Student: The target is an SgcJ/EcaC family oxidoreductase from Desulfonatronovibrio: MEEKTKVSDRLKEWCQALKSADPENILACYDVHASLLPTLSSRIRRTRPELREYFEFLVQLEPGCTVQDEHVRIYGDIAINSGSYTFHVSKGGDRAAVPARFTFVYRNTGDNWLIVEHHSSLFPDD

The starting binder is a nanobody, numbered sequentially: QVQLVESGGGLVQAGGSLRLSCAASGSESIIFQRGWYRQAPGKQRELVAAIASGGIKTYADSVKGRFTLSRDNAKNTVYLQMNSLKPEDTAVYYCNVFNGDFYWGQGTQVTVSS

Tutor: All structures and mutation effects here are computed predictions, not measurements.

Student: Is changing the binder's serine 53 to histidine, glycine 54 to aspartate and glycine 100 to arginine favourable for binding?

Tutor: It is predicted to be neutral, so the starting design remains the running best. In CDR2, histidine keeps serine's contact with target Leu122 but loses its hydrogen bond to the Pro99 backbone. Position 54 trades a backbone hydrogen bond to target Asp125 for contact with Pro99. In CDR3, arginine reaches target Leu40 and Phe57, perhaps offsetting these losses and a broken salt bridge to target Asp94.

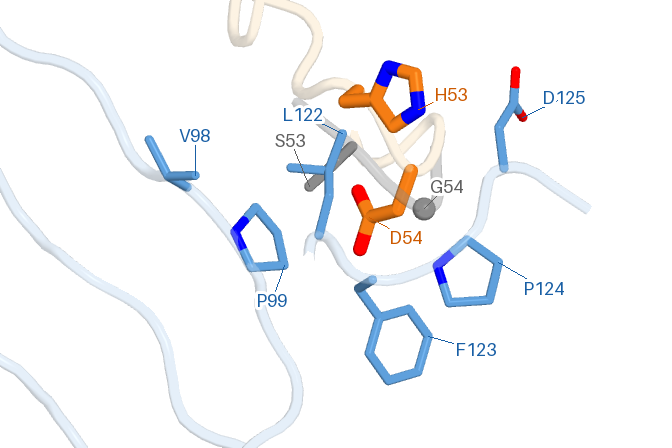
Serine 53 to histidine and glycine 54 to aspartate near Pro99, Leu122 and Asp125, with old side chains grey, new ones orange and target residues blue. Only one of the repeated predictions is pictured each time, with dashes for its possible hydrogen bonds; some don't hold up in repeat predictions, and the text doesn't count them.

Student: Do alanine 52 to glutamate, threonine 58 to asparagine and glycine 100 to phenylalanine leave the nanobody binding better or worse than the running best?

Tutor: Far worse, by prediction, with no reliable pose. Ala52 lay against target Pro99, Thr58 had no steady contact, and Gly100 only grazed target Phe57 and Leu61. Added charge or bulk may be responsible.

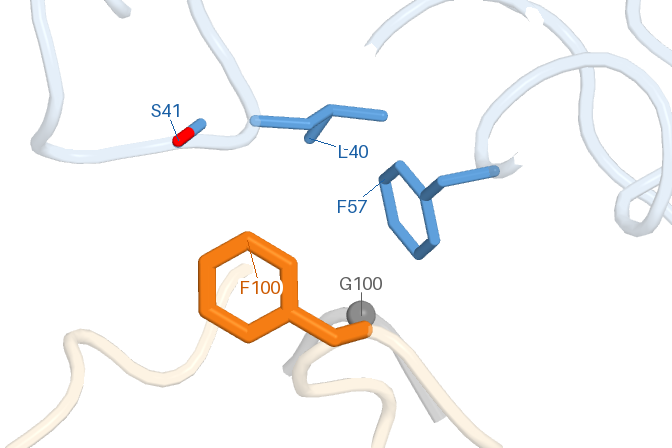
Glycine 100 to phenylalanine near target Leu40, Ser41 and Phe57.

Student: My colleague thinks serine 53 to alanine, glycine 54 to threonine and phenylalanine 98 to valine weaken binding. Is that true?

Tutor: Yes, predicted binding falls sharply, and the placement becomes uncertain. Alanine lacks serine's hydrogen-bonding hydroxyl, and threonine may strain the loop. In CDR3, valine probably cannot span target Leu61, Val89, Ala96 and Val98 as phenylalanine did.

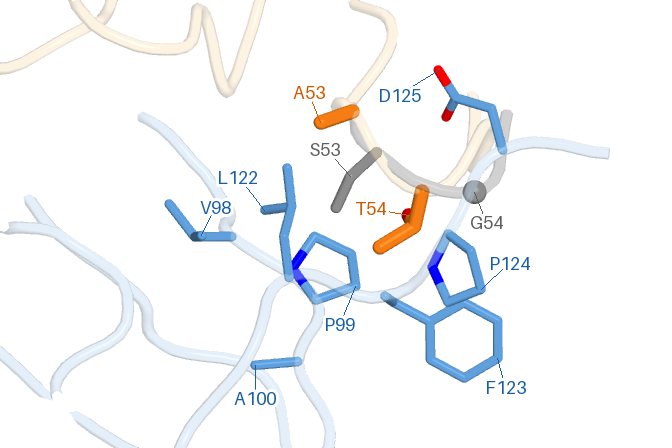
Serine 53 to alanine and glycine 54 to threonine, overlaid on the earlier pose near target Pro99, Leu122 and Asp125.

Student: Are glycine 54 to leucine, phenylalanine 98 to arginine and phenylalanine 102 to arginine favourable or unfavourable?

Tutor: Strongly unfavourable in the model, which settles on no pose. Arg98 would bring charge into a hydrophobic patch. CDR3's Phe102 rested against target Lys91, Asp94, Arg95 and Ala96, where the two positive residues might repel arginine.

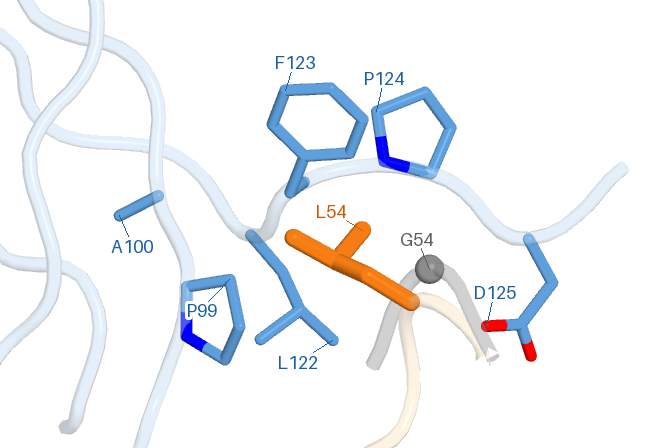
Glycine 54 to leucine, overlaid on the earlier pose near target Pro99, Phe123 and Asp125.

Student: Is binding better or worse with glycine 54 to leucine, isoleucine 56 to threonine and phenylalanine 98 to leucine?

Tutor: It is expected to be far worse, without a dependable pose. Threonine offers target Pro99 less nonpolar surface than CDR2's Ile56 did. Leu98 stays hydrophobic but lacks the ring, which may matter, though position 54 has changed alongside it every time.

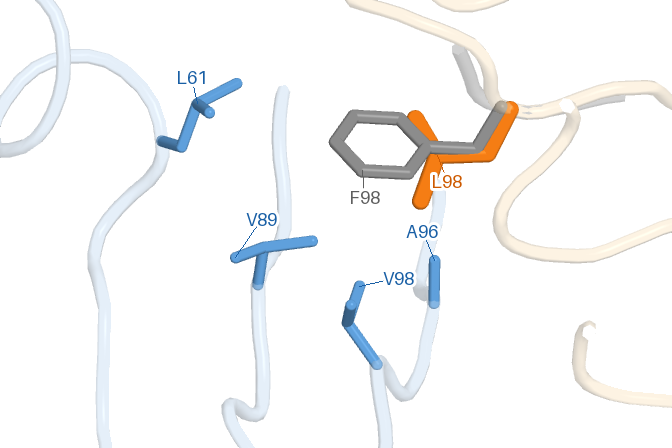
Phenylalanine 98 to leucine, overlaid on the earlier pose near target Leu61, Val89, Ala96 and Val98.

Student: Is my colleague right that alanine 52 to glutamate with glycine 55 to proline binds more poorly?

Tutor: Yes, according to the prediction. Glu52 adds target Ala97 to its Pro99 contact, and Pro55 meets target Phe123, where glycine only brushed Asp125. The contacts don't explain the decline; a charge on a nonpolar surface or a stiffened CDR2 might.

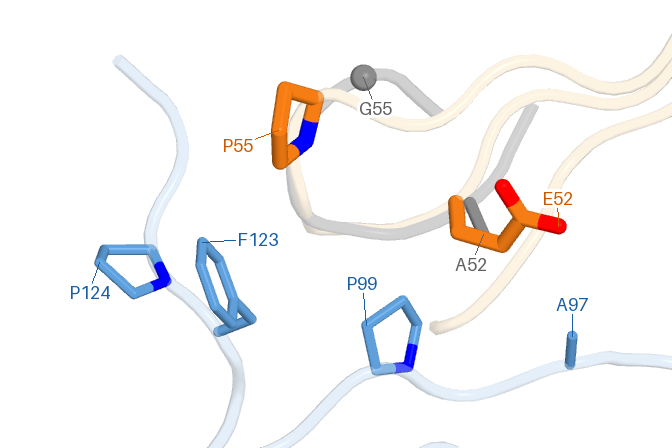
Alanine 52 to glutamate and glycine 55 to proline near target Ala97, Pro99 and Phe123.

Student: Would glycine 54 to tyrosine, isoleucine 56 to tyrosine and phenylalanine 102 to valine be favourable?

Tutor: They are predicted to be very unfavourable, leaving no trustworthy pose. Tyr54 may crowd the spot where glycine's backbone bonded to target Asp125, and valine would cover less of the target's Lys91 to Ala96 stretch. Tyr56's effect beside target Pro99 cannot be separated out.

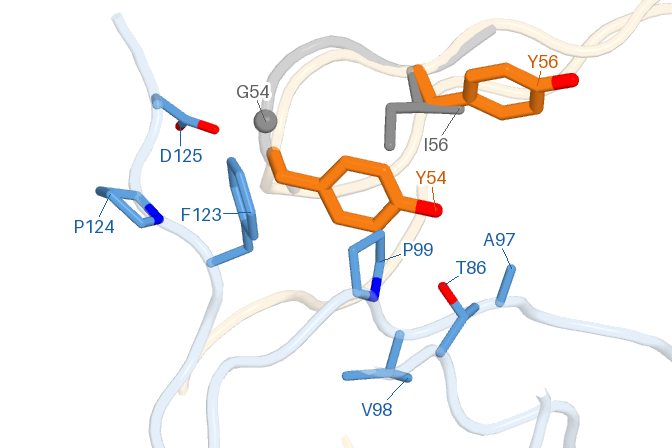
Glycine 54 to tyrosine and isoleucine 56 to tyrosine, overlaid on the earlier pose near target Pro99, Phe123 and Asp125.

Student: With glutamine 33 to isoleucine, glycine 100 to arginine and phenylalanine 102 to histidine, how does the mutant compare with the running best?

Tutor: It binds much worse, as modelled, with no clear pose. CDR1's Gln33 hydrogen-bonded to the backbone of target Arg95 and Ala97, which isoleucine's side chain cannot do, and His102 is smaller and more polar than phenylalanine. Arg100 was accommodated earlier, so I suspect the other two.

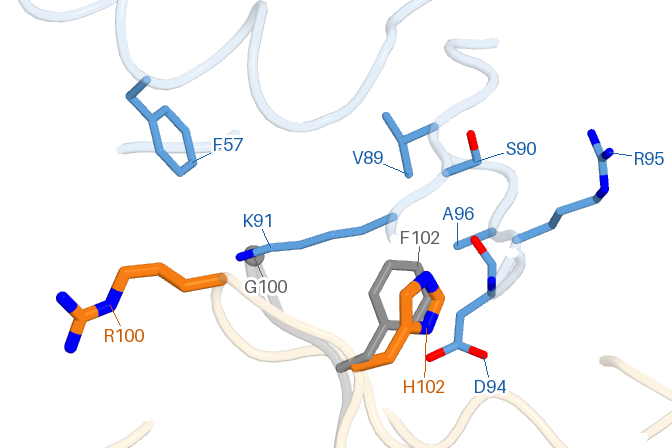
Glycine 100 to arginine and phenylalanine 102 to histidine, overlaid on the earlier pose near target Phe57, Lys91 and Arg95.

Student: My colleague expects poorer binding from phenylalanine 32 to tyrosine with phenylalanine 102 to tryptophan. Do you?

Tutor: No, predicted binding is stronger, and this mutant becomes the running best. Tyr32 in CDR1 keeps the contacts with target Leu40, Val98 and Leu122. Tryptophan retains phenylalanine's partners, adds target Leu61, Val89 and Ser90, and hydrogen-bonds to the Arg95 backbone. That wider coverage plausibly outweighs losing binder Asp101's salt bridge to target Lys91 and binder Trp104's hydrogen bond to target Asp94.

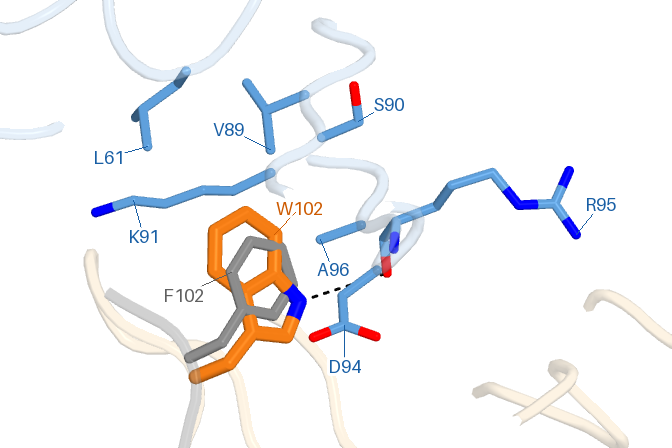
Phenylalanine 102 to tryptophan near target Leu61, Val89, Lys91 and Arg95.

Student: Are tyrosine 32 to leucine, serine 53 to glycine and glycine 100 to alanine favourable?

Tutor: Unfavourable, the model suggests. Leu32 keeps target Val98 and Leu122 but misses Leu40. Gly53 gives up the hydrogen bond to target Pro99 and the contact with Leu122, while Ala100 hardly reaches the target. The salt bridge to target Lys91 returns, apparently without compensating.

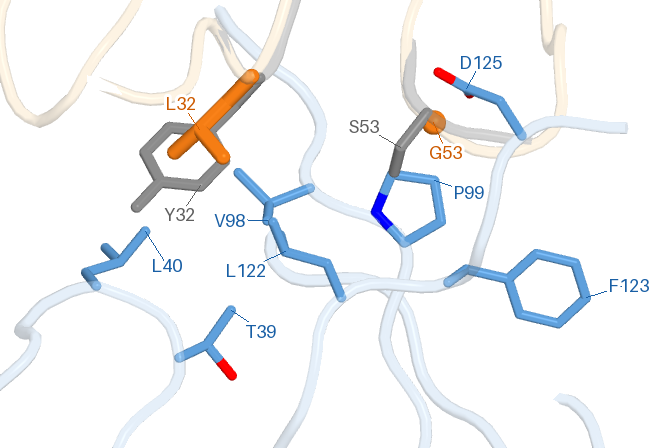
Tyrosine 32 to leucine and serine 53 to glycine near target Leu40, Pro99 and Leu122.

Student: Is binding better or worse after alanine 52 to tyrosine, glycine 55 to alanine and isoleucine 56 to phenylalanine?

Tutor: Better, by prediction, and all three join the running best. Both rings lie against target Pro99, with Tyr52 also reaching Ala97 and Phe56 reaching Phe123. Aromatic faces often pair well with proline, which may help here. Ala55's backbone gains a hydrogen bond to target Asp125, although binder Gln33 and Tyr37 lose theirs to target Arg95.

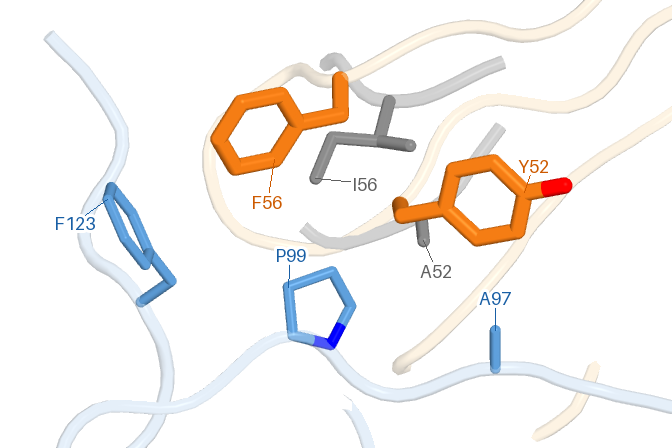
Alanine 52 to tyrosine and isoleucine 56 to phenylalanine near target Ala97, Pro99 and Phe123.

Student: Would phenylalanine 56 to isoleucine with tryptophan 102 to phenylalanine weaken binding, as my colleague believes?

Tutor: Yes, that is the prediction. Ile56 loses target Phe123, and Phe102 loses target Leu61, Val89, Ser90 and the hydrogen bond to Arg95. Polar contacts with target Lys91 and Asp94 return, but seem worth less than the larger side chains.

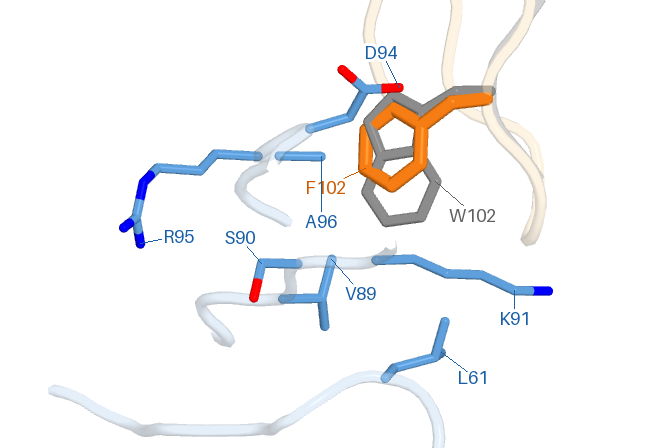
Tryptophan 102 to phenylalanine near target Leu61, Val89, Ser90 and Arg95.

Student: Are tyrosine 52 to alanine, alanine 55 to serine and tryptophan 102 to phenylalanine favourable or unfavourable?

Tutor: They are computed to be unfavourable. Ser55 preserves the backbone bond to target Asp125, but Ala52 no longer reaches target Ala97, and Phe102 sheds the same contacts as before. Hydrogen bonds gained elsewhere, to target Thr39 and Arg95, apparently cannot replace that packing.

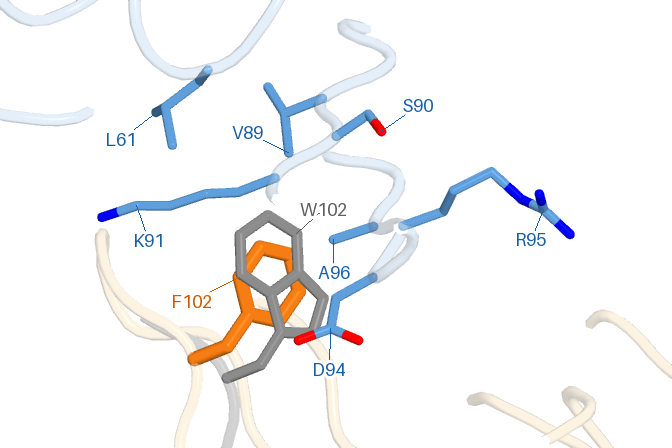
Tryptophan 102 to phenylalanine near target Val89, Lys91, Arg95 and Ala96.

Student: Do tyrosine 32 to lysine and tyrosine 52 to leucine leave the nanobody holding the target more or less tightly?

Tutor: Predicted binding is far weaker, with no convincing pose. Lysine would put a charge among target Leu40, Val98 and Leu122, probably at a high cost. Leu52 also removes the ring from target Ala97 and Pro99.

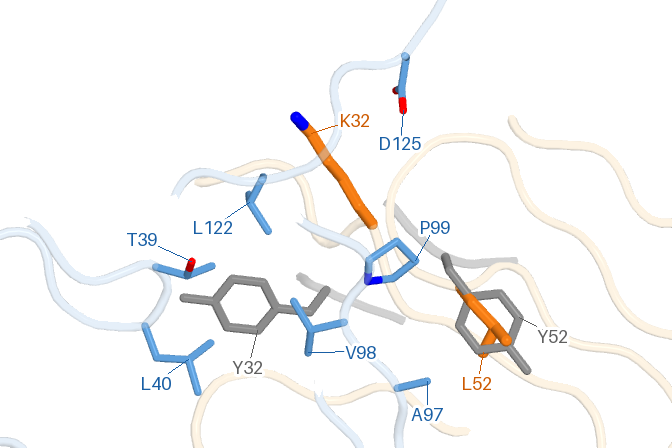
Tyrosine 32 to lysine and tyrosine 52 to leucine, overlaid on the earlier pose near target Leu40, Val98 and Pro99.

Student: My colleague says serine 53 to arginine with tryptophan 102 to leucine binds more poorly. Do you agree?

Tutor: Yes, far more poorly in the model, which cannot place the binder with confidence. Arginine may be too long for serine's spot between target Pro99 and Leu122. Leucine has neither tryptophan's breadth nor its ring nitrogen for bonding to target Arg95.

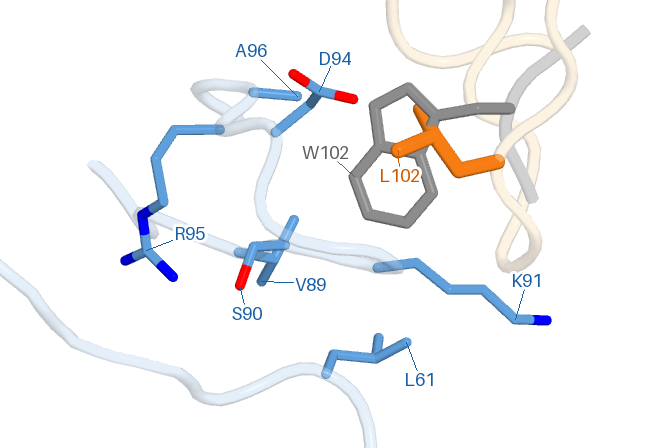
Tryptophan 102 to leucine near target Leu61, Val89 and Arg95.

Student: Are glutamate 28 to aspartate, arginine 34 to methionine and glycine 100 to leucine favourable?

Tutor: Favourable, by prediction, making this the running best. Where glycine only skimmed target Leu61, Leu100 nestles against target Leu40 and Phe57, and binder Asn73 regains a hydrogen bond to target Asp125. That hydrophobic match is the likeliest cause. CDR1 positions 28 and 34 have no steady target contact before or after, but could act indirectly.

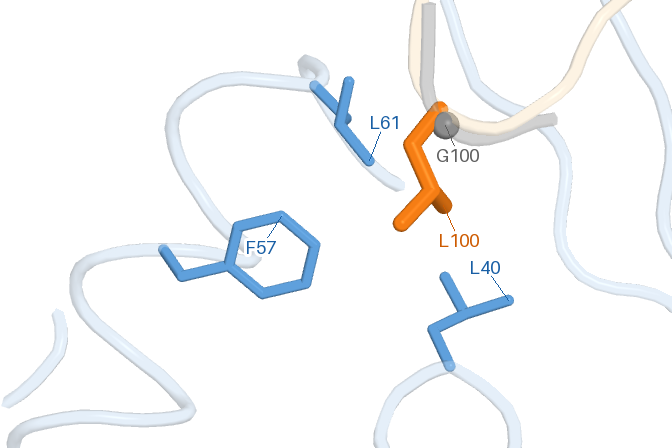
Glycine 100 to leucine near target Leu40, Phe57 and Leu61.

Student: Is binding better or worse with tyrosine 32 to phenylalanine and alanine 55 to histidine?

Tutor: It is expected to be worse. Phe32 keeps tyrosine's three hydrophobic partners. His55 keeps the backbone bond and leans on target Asp125 and Asp126, but binder Arg71 loses its salt bridge to Asp125. Histidine may disturb that pairing, though the missing tyrosine hydroxyl could also matter.

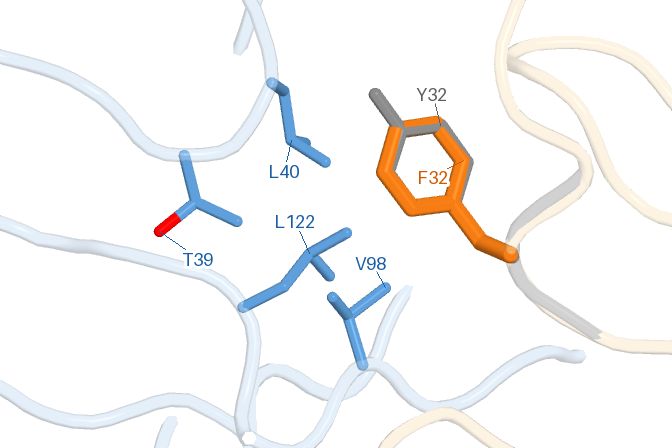
Tyrosine 32 to phenylalanine near target Leu40, Val98 and Leu122.

Student: Is my colleague right that tyrosine 32 to aspartate, serine 53 to glutamine and aspartate 101 to arginine weaken binding?

Tutor: Yes, predicted binding drops steeply, and no credible pose emerges. Asp32 would bury a charge against target Leu40, Val98 and Leu122, and Gln53 may not fit serine's place by target Pro99. Arg101 would replace a salt bridge to target Lys91 with likely repulsion.

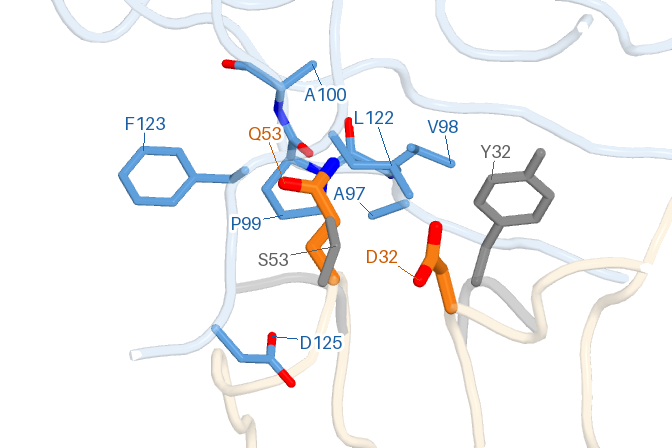
Tyrosine 32 to aspartate and serine 53 to glutamine, overlaid on the earlier pose near target Val98, Pro99 and Leu122.

Student: Which design is best overall?

Tutor: The mutant carrying Asp28, Tyr32, Met34, Tyr52, Ala55, Phe56, Leu100 and Trp102 has a confidently modelled interface and is predicted to bind far better than the start: QVQLVESGGGLVQAGGSLRLSCAASGSDSIIYQMGWYRQAPGKQRELVAAIYSGAFKTYADSVKGRFTLSRDNAKNTVYLQMNSLKPEDTAVYYCNVFNLDWYWGQGTQVTVSS

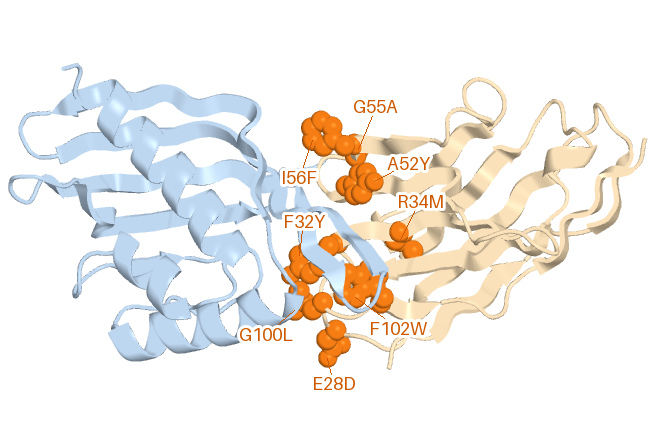
The final complex, with the target pale blue, the binder pale orange and side chains that differ from the start as orange spheres.

Student: What does this target want from a binder?

Tutor: The predictions favour broad aromatic and hydrophobic packing, though mutations always came in groups, so individual credit is inferred. In CDR3, that means Trp102 along the target's Val89 to Ala96 stretch, Phe98 against target Val89 and Ala96, and Leu100 against target Leu40 and Phe57. Elsewhere, they favour Tyr32 on target Leu40, Val98 and Leu122, with Tyr52 and Phe56 around target Pro99.

Polar anchors complete the interface. Binder Gln33 and Ser53 bond to the target backbone, and binder Asp101 pairs with target Lys91. Target Asp125 is held by binder Arg71, Asn73 and the backbone of Gly54 and Ala55.

The predictions argue for keeping binder positions 53 to 55 small, and against charge at 32 or 98 and smaller side chains at 98 or 102.